# Editing a minibinder against a bacterial PTS system protein

The binder covers a patch of a bacterial PTS system protein where a loop of glycine and serines leads into a helix, beside several threonines and valines.

Target sequence: MKMKKIMVCCGSSMITSTMAINKLKQAMQDAGIDAKFIQCKFAEVQGKVKEERPDVIVPTGVLKDTLTDDVPVVVGTCFVTGVGEKATIDKILEILSK

Starting binder: SVTIRSVLRRMLRIAERIGKSKELEDRIENAIKRAEGYSKKLLYEMIELFDELQQLAKDYPEVWPDMDDVLADIAILRN

All structures here are computed, so read every effect on binding as a prediction rather than a measurement. Each design edits the template, the best binder so far. Edited residues belong to the binder, which meets the target through helices 3 and 4.

## 1. Asp68Tyr and Ile74Asn

Problem: On helix 4, Asp68 hydrogen-bonds to target Gly11, Ser13 and Thr16, while Ile74 rests against target Thr81. What do Asp68Tyr and Ile74Asn do?

Solution: They are predicted to be severely damaging, leaving no reliable binding pose. Losing either the carboxylate or the hydrophobic contact could be responsible.

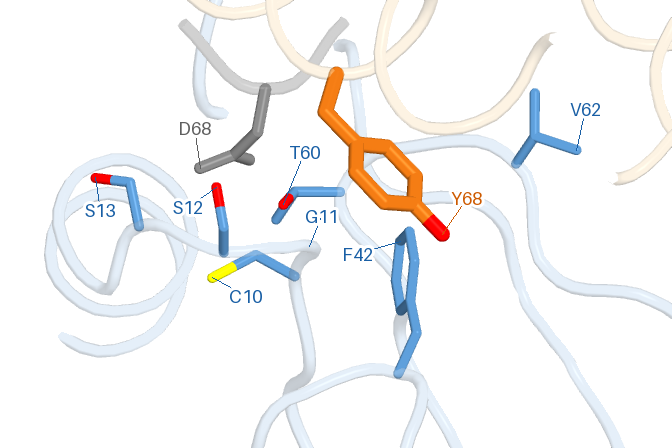
Asp68Tyr, old side chain gray and new orange, with target Gly11, Ser12 and Ser13 in blue. In every panel, a dashed line is a polar contact in that particular model; the text goes by what most predictions agree on, which may be fewer bonds.

## 2. Leu71Trp

Problem: Leu71, on helix 4, nestles among target Thr16, Thr60, Thr77 and Val80. How does Leu71Trp fare?

Solution: It underperforms badly in silico, and the binder cannot be placed with confidence. The indole is probably too large for this hollow.

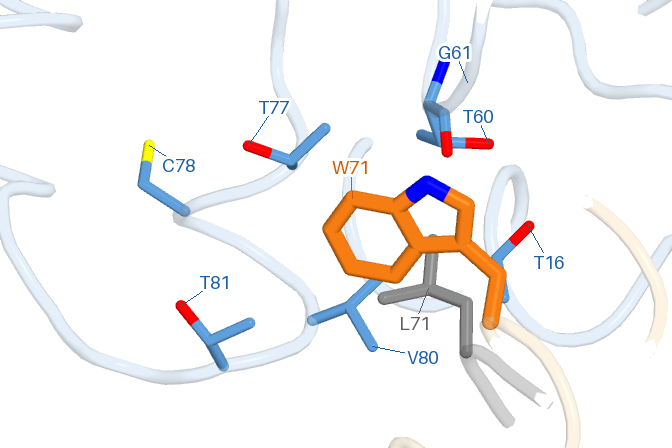
Leu71Trp with target Thr16, Thr60, Thr77 and Val80.

## 3. Asp69Glu and Leu71Tyr

Problem: Asp69, on helix 4, grazes target Ser12 and Ser13, and Leu71 occupies the threonine-lined hollow. What follows from Asp69Glu with Leu71Tyr?

Solution: Heavy damage is predicted, and no dependable pose emerges. Tyrosine may crowd the hollow, though Asp69Glu could contribute.

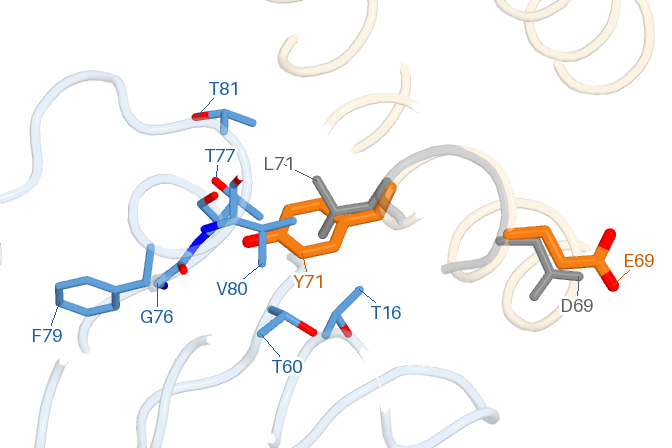
Leu71Tyr and Asp69Glu, overlaid on the template's pose, with target Thr16, Thr60, Thr77 and Val80.

## 4. Ala72Val

Problem: Ala72, on helix 4, only just reaches target Ile15 and Thr16. What does Ala72Val change?

Solution: This design outperforms the template in silico and replaces it. Valine packs against target Ile15, a plausible source of the gain, although binder Ile47 loses target Thr81.

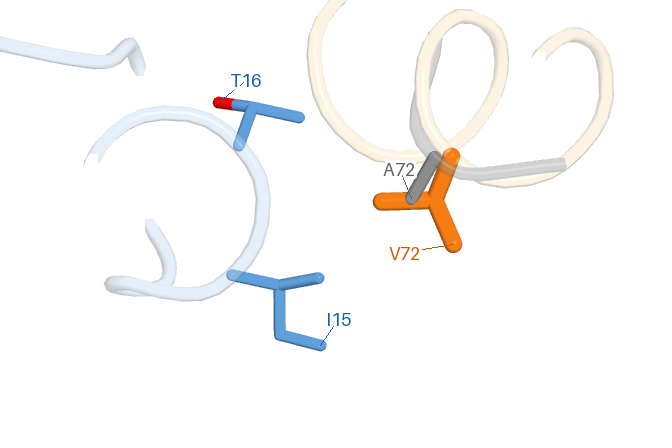
Ala72Val with target Ile15 and Thr16.

## 5. Lys58Phe, Val72Gln and Arg78Gln

Problem: Lys58 (helix 3) touches target Val62, Val72 touches target Ile15, and Arg78 (helix 4) both packs against and hydrogen-bonds to target Thr81. How do Lys58Phe, Val72Gln and Arg78Gln fare?

Solution: The trio underperforms in silico. In a shifted pose, Phe58 keeps target Val62, Gln72 bonds to target Ser13, and Gln78 bonds to the target backbone at Val80 and Thr81. These bonds may not repay the lost packing.

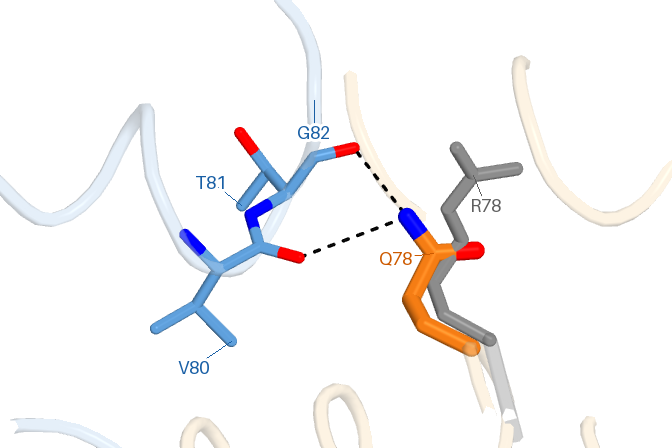
Arg78Gln with target Val80, Thr81 and Gly82, the template overlaid on the new pose.

## 6. Asp68Leu and Leu71Phe

Problem: Asp68 bonds to target Gly11, Ser13 and Thr16, next to Leu71 in its hollow. What happens with Asp68Leu and Leu71Phe?

Solution: The pair is predicted to be highly damaging, and the pose becomes uncertain. Leucine's side chain cannot hydrogen-bond, and phenylalanine may fit poorly.

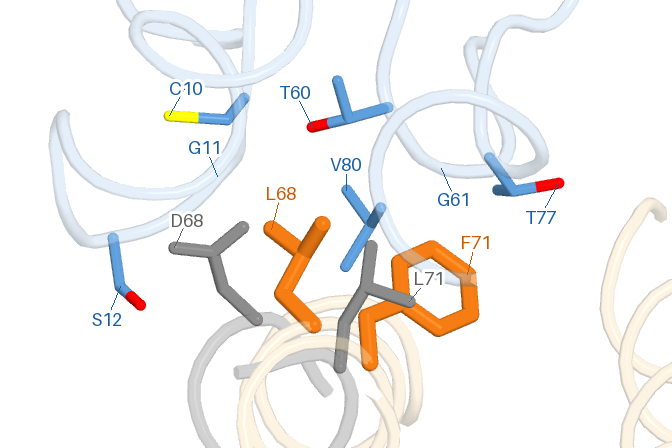
Asp68Leu and Leu71Phe with target Gly11, Ser12, Thr60 and Val80.

## 7. Gln55Lys and Trp64Asp

Problem: Gln55 (helix 3) lies against target Val62, and Trp64 (helix 4) against target Phe42. What comes of Gln55Lys with Trp64Asp?

Solution: The design strongly outperforms in silico and becomes the template. Lys55 only brushes target Val62, while Asp64 meets target Gly11 and Phe42. Binder Ile47 and Phe50 gain target Thr81 and Thr77 respectively, and binder Gln54 bonds to target Thr60's backbone. A smaller residue at 64 may let helix 3 settle closer, but neither edit is tested alone.

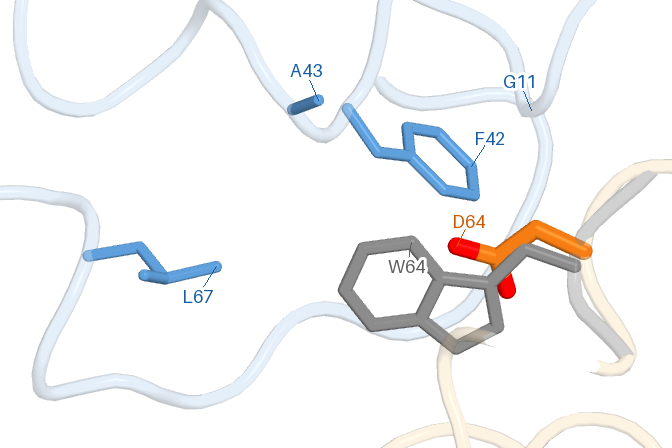
Trp64Asp with target Gly11 and Phe42.

## 8. Lys58Phe and Asp59Trp

Problem: On helix 3, Lys58 contacts target Val62, and Asp59 now just skims target Lys64. What do Lys58Phe and Asp59Trp bring?

Solution: They underperform by a wide margin in silico. Phe58 retains target Val62, but Trp59 finds no lasting partner. Binder Asp64 gains a salt bridge to target Lys64, yet contacts lost by binder Phe50 and Gln54 probably matter more.

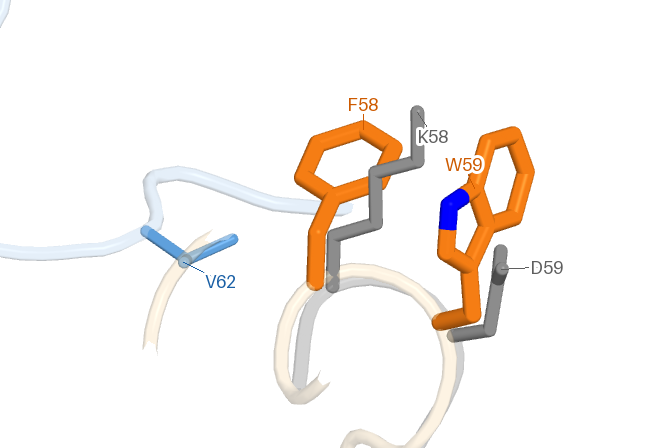
Lys58Phe and Asp59Trp with target Val62, the template overlaid on the new pose.

## 9. Asp64Tyr and Val72Ile

Problem: Asp64 touches target Gly11 and Phe42, and Val72 touches target Ile15. How do Asp64Tyr and Val72Ile compare?

Solution: Together they are predicted to be damaging. Both keep their partners, but binder Asp68 trades bonds to target Ser13 and Thr16 for bonds to Ser12. The added bulk may nudge it out of place.

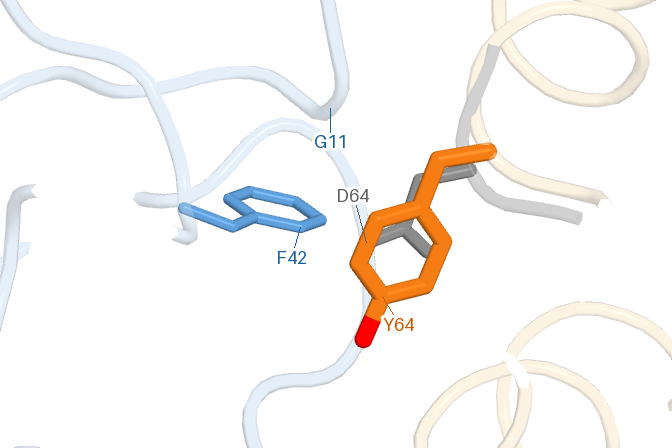
Asp64Tyr with target Gly11 and Phe42.

## 10. Ala75Gly

Problem: Ala75, on helix 4, sits against target Met19. What is the effect of Ala75Gly?

Solution: It is predicted to be tolerated, and the template stays. Glycine merely grazes target Val80, suggesting that the methionine contact adds little.

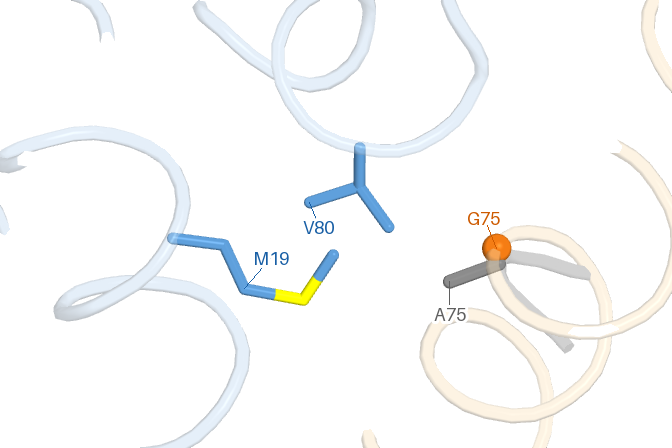
Ala75Gly with target Met19 and Val80.

## 11. Asp51Glu, Pro65Ala and Asn79Gln

Problem: Asp51 (helix 3) brushes target Thr77, Pro65 (helix 4) rests on target Ser12, and terminal Asn79 has no stable target contact. What do Asp51Glu, Pro65Ala and Asn79Gln do?

Solution: The set is predicted to be advantageous, and all three enter the template. Glu51 and Ala65 touch the target only lightly and Gln79 stays free, so contacts do not explain the gain. Greater helix stability is one possibility.

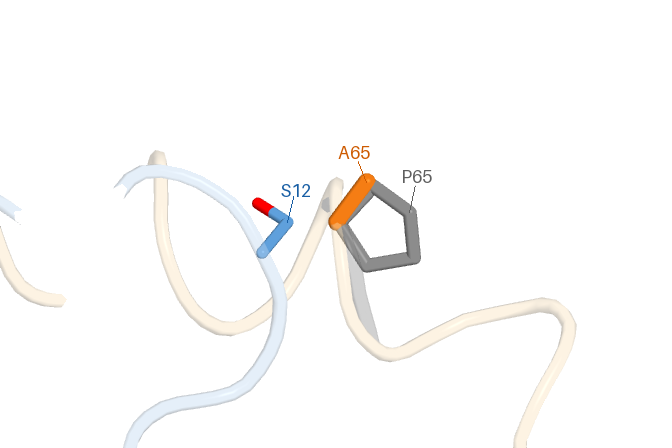
Pro65Ala with target Ser12.

## 12. Tyr44Met, Phe50Trp and Val72Ala

Problem: On helix 3, Tyr44 meets target Val83 and Phe50 meets target Thr77, while Val72 covers target Ile15. What results from Tyr44Met, Phe50Trp and Val72Ala?

Solution: This design underperforms in silico. The pose moves, Trp50 spans target Thr77 and Thr81, Met44 disengages, and Ala72 makes only glancing contact. Binder Gln54 also loses its hydrogen bonds, which may contribute.

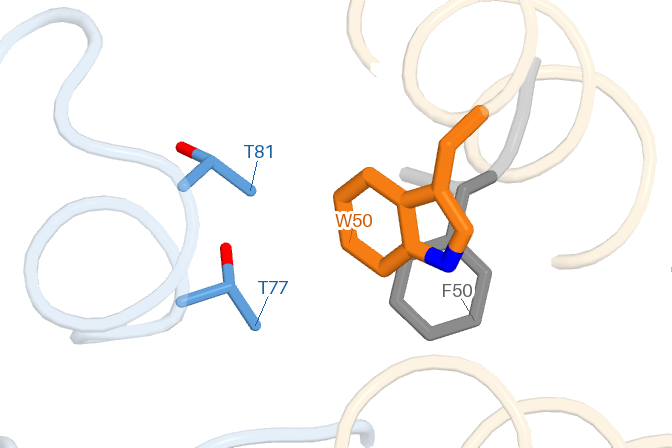
Phe50Trp with target Thr77 and Thr81.

## 13. Gln54Val, Asp59Ala and Ile74Lys

Problem: Gln54, on helix 3, bonds to target Thr60 and Thr77, Asp59 skims target Lys64, and Ile74 contacts target Thr81. How do Gln54Val, Asp59Ala and Ile74Lys fare?

Solution: Severe damage is predicted, with no trustworthy pose. Likely causes are that valine cannot replace glutamine's bonds and that lysine brings charge into a packed spot.

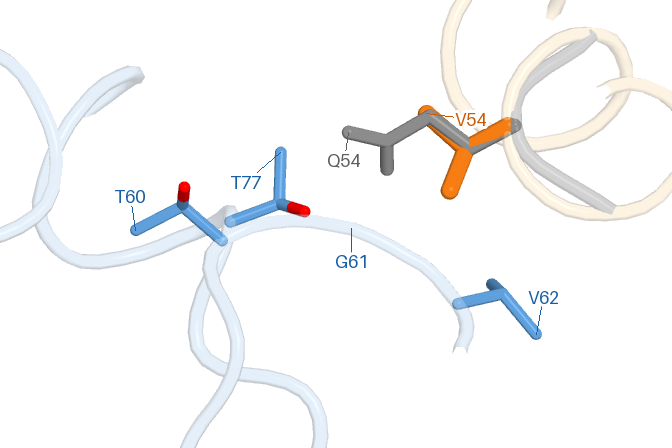
Gln54Val, overlaid on the template's pose, with target Thr60, Gly61 and Thr77.

## 14. Ile47Asp, Asp59Glu and Asp64Ile

Problem: Ile47, on helix 3, leans on target Thr81, Asp59 grazes target Lys64, and Asp64 touches target Gly11. What follows from Ile47Asp, Asp59Glu and Asp64Ile?

Solution: In silico, the combination underperforms. Asp47 keeps target Thr81, Glu59 has no steady partner, and Ile64 moves to target Val62. The altered pose costs binder Gln54 its bonds, a possible reason.

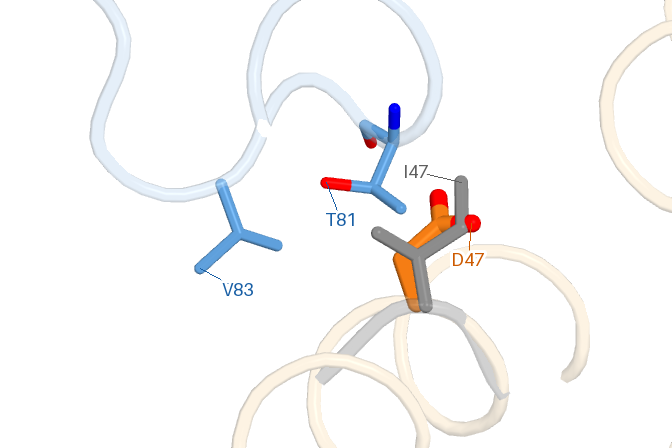
Ile47Asp with target Thr81 and Val83, the template overlaid on the new pose.

## 15. Val72Ser

Problem: Val72 packs against target Ile15. What does Val72Ser do?

Solution: It performs about level in silico and is not adopted. Serine scarcely reaches target Ile15 and Thr16, so valine's packing, despite the earlier gain, seems dispensable in this template.

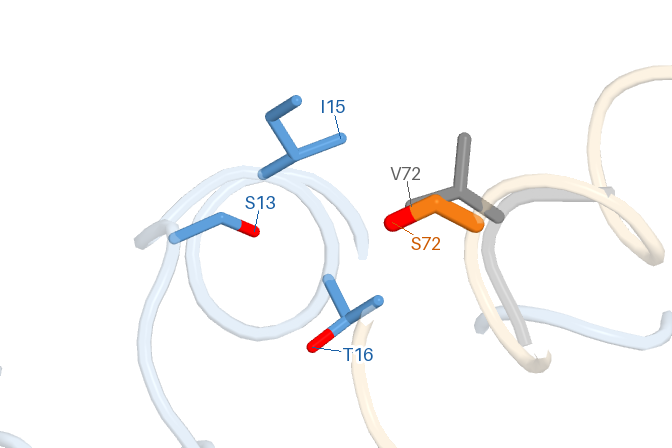
Val72Ser with target Ser13, Ile15 and Thr16.

## 16. Asp59Glu

Problem: Asp59 lightly touches target Lys64. How does Asp59Glu fare alone?

Solution: The edit is predicted to be neutral, so the template stands. The longer side chain forms a salt bridge with target Lys64, perhaps too exposed to water to add much.

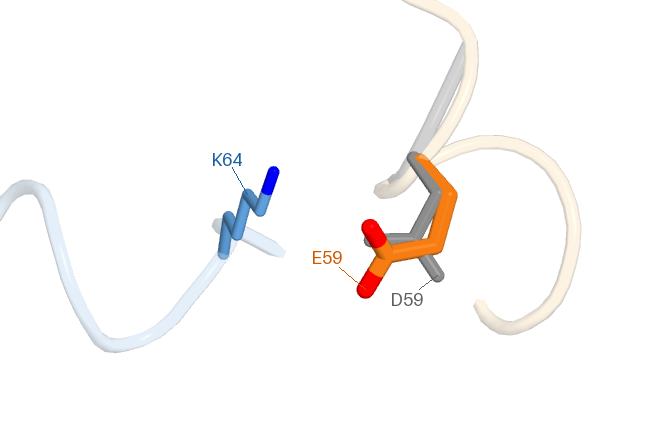
Asp59Glu with target Lys64.

## 17. Asp68Phe

Problem: Asp68 bonds to target Thr16 and the backbone of target Gly11, Ser12 and Ser13. What happens with Asp68Phe?

Solution: It greatly underperforms in silico and is dropped. The pose shifts, with the ring against target Cys10, Gly11, Ser13 and Thr16. Packing apparently cannot replace a carboxylate accepting hydrogen bonds from backbone amides.

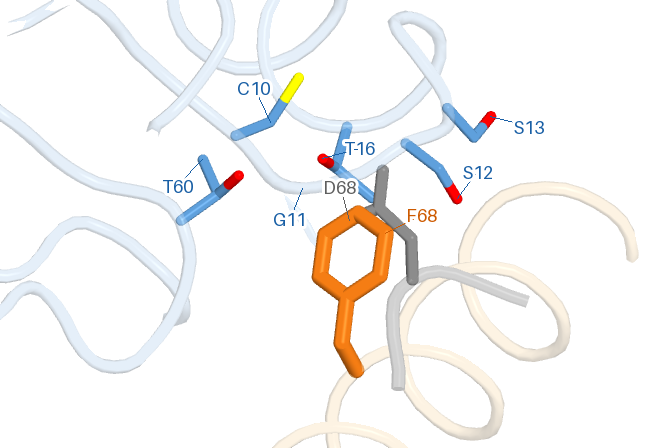
Asp68Phe with target Cys10, Gly11, Ser13 and Thr16.

## What this target wants

The best binder is design 11, which far outperforms the start in silico and has a confidently predicted interface. It carries Asp51Glu, Gln55Lys, Trp64Asp, Pro65Ala, Ala72Val and Asn79Gln.

Final sequence: SVTIRSVLRRMLRIAERIGKSKELEDRIENAIKRAEGYSKKLLYEMIELFEELQKLAKDYPEVDADMDDVLVDIAILRQ

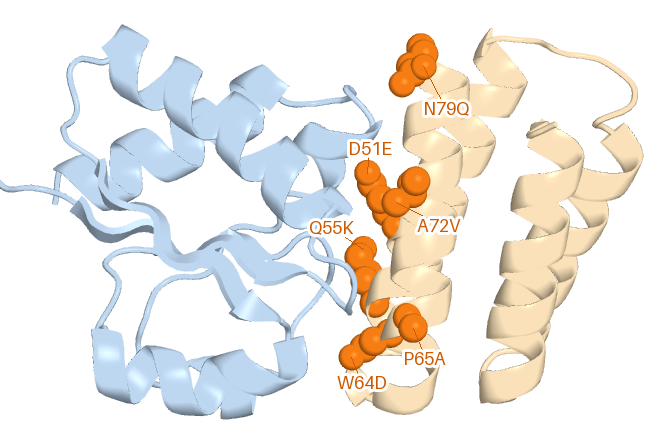
The final complex, with the target pale blue, the binder pale orange and side chains that differ from the start as orange spheres.

On helix 4, the predictions favor Asp68 for the target's glycine and serine loop, and Leu71 for its threonine-lined hollow. Designs with combined edits also point to a small polar residue at 64 and a hydrogen-bonding Gln54. Around these, binder Tyr44, Ile47, Phe50, Ile74 and Arg78 supply packing against target Thr77, Thr81 and Val83.

Glutamate at binder position 59, serine at 72 and glycine at 75 are each predicted to be tolerated. The predictions argue against aromatic rings at 71, hydrophobic replacements at 68, and edits that pull Gln54 from its partners.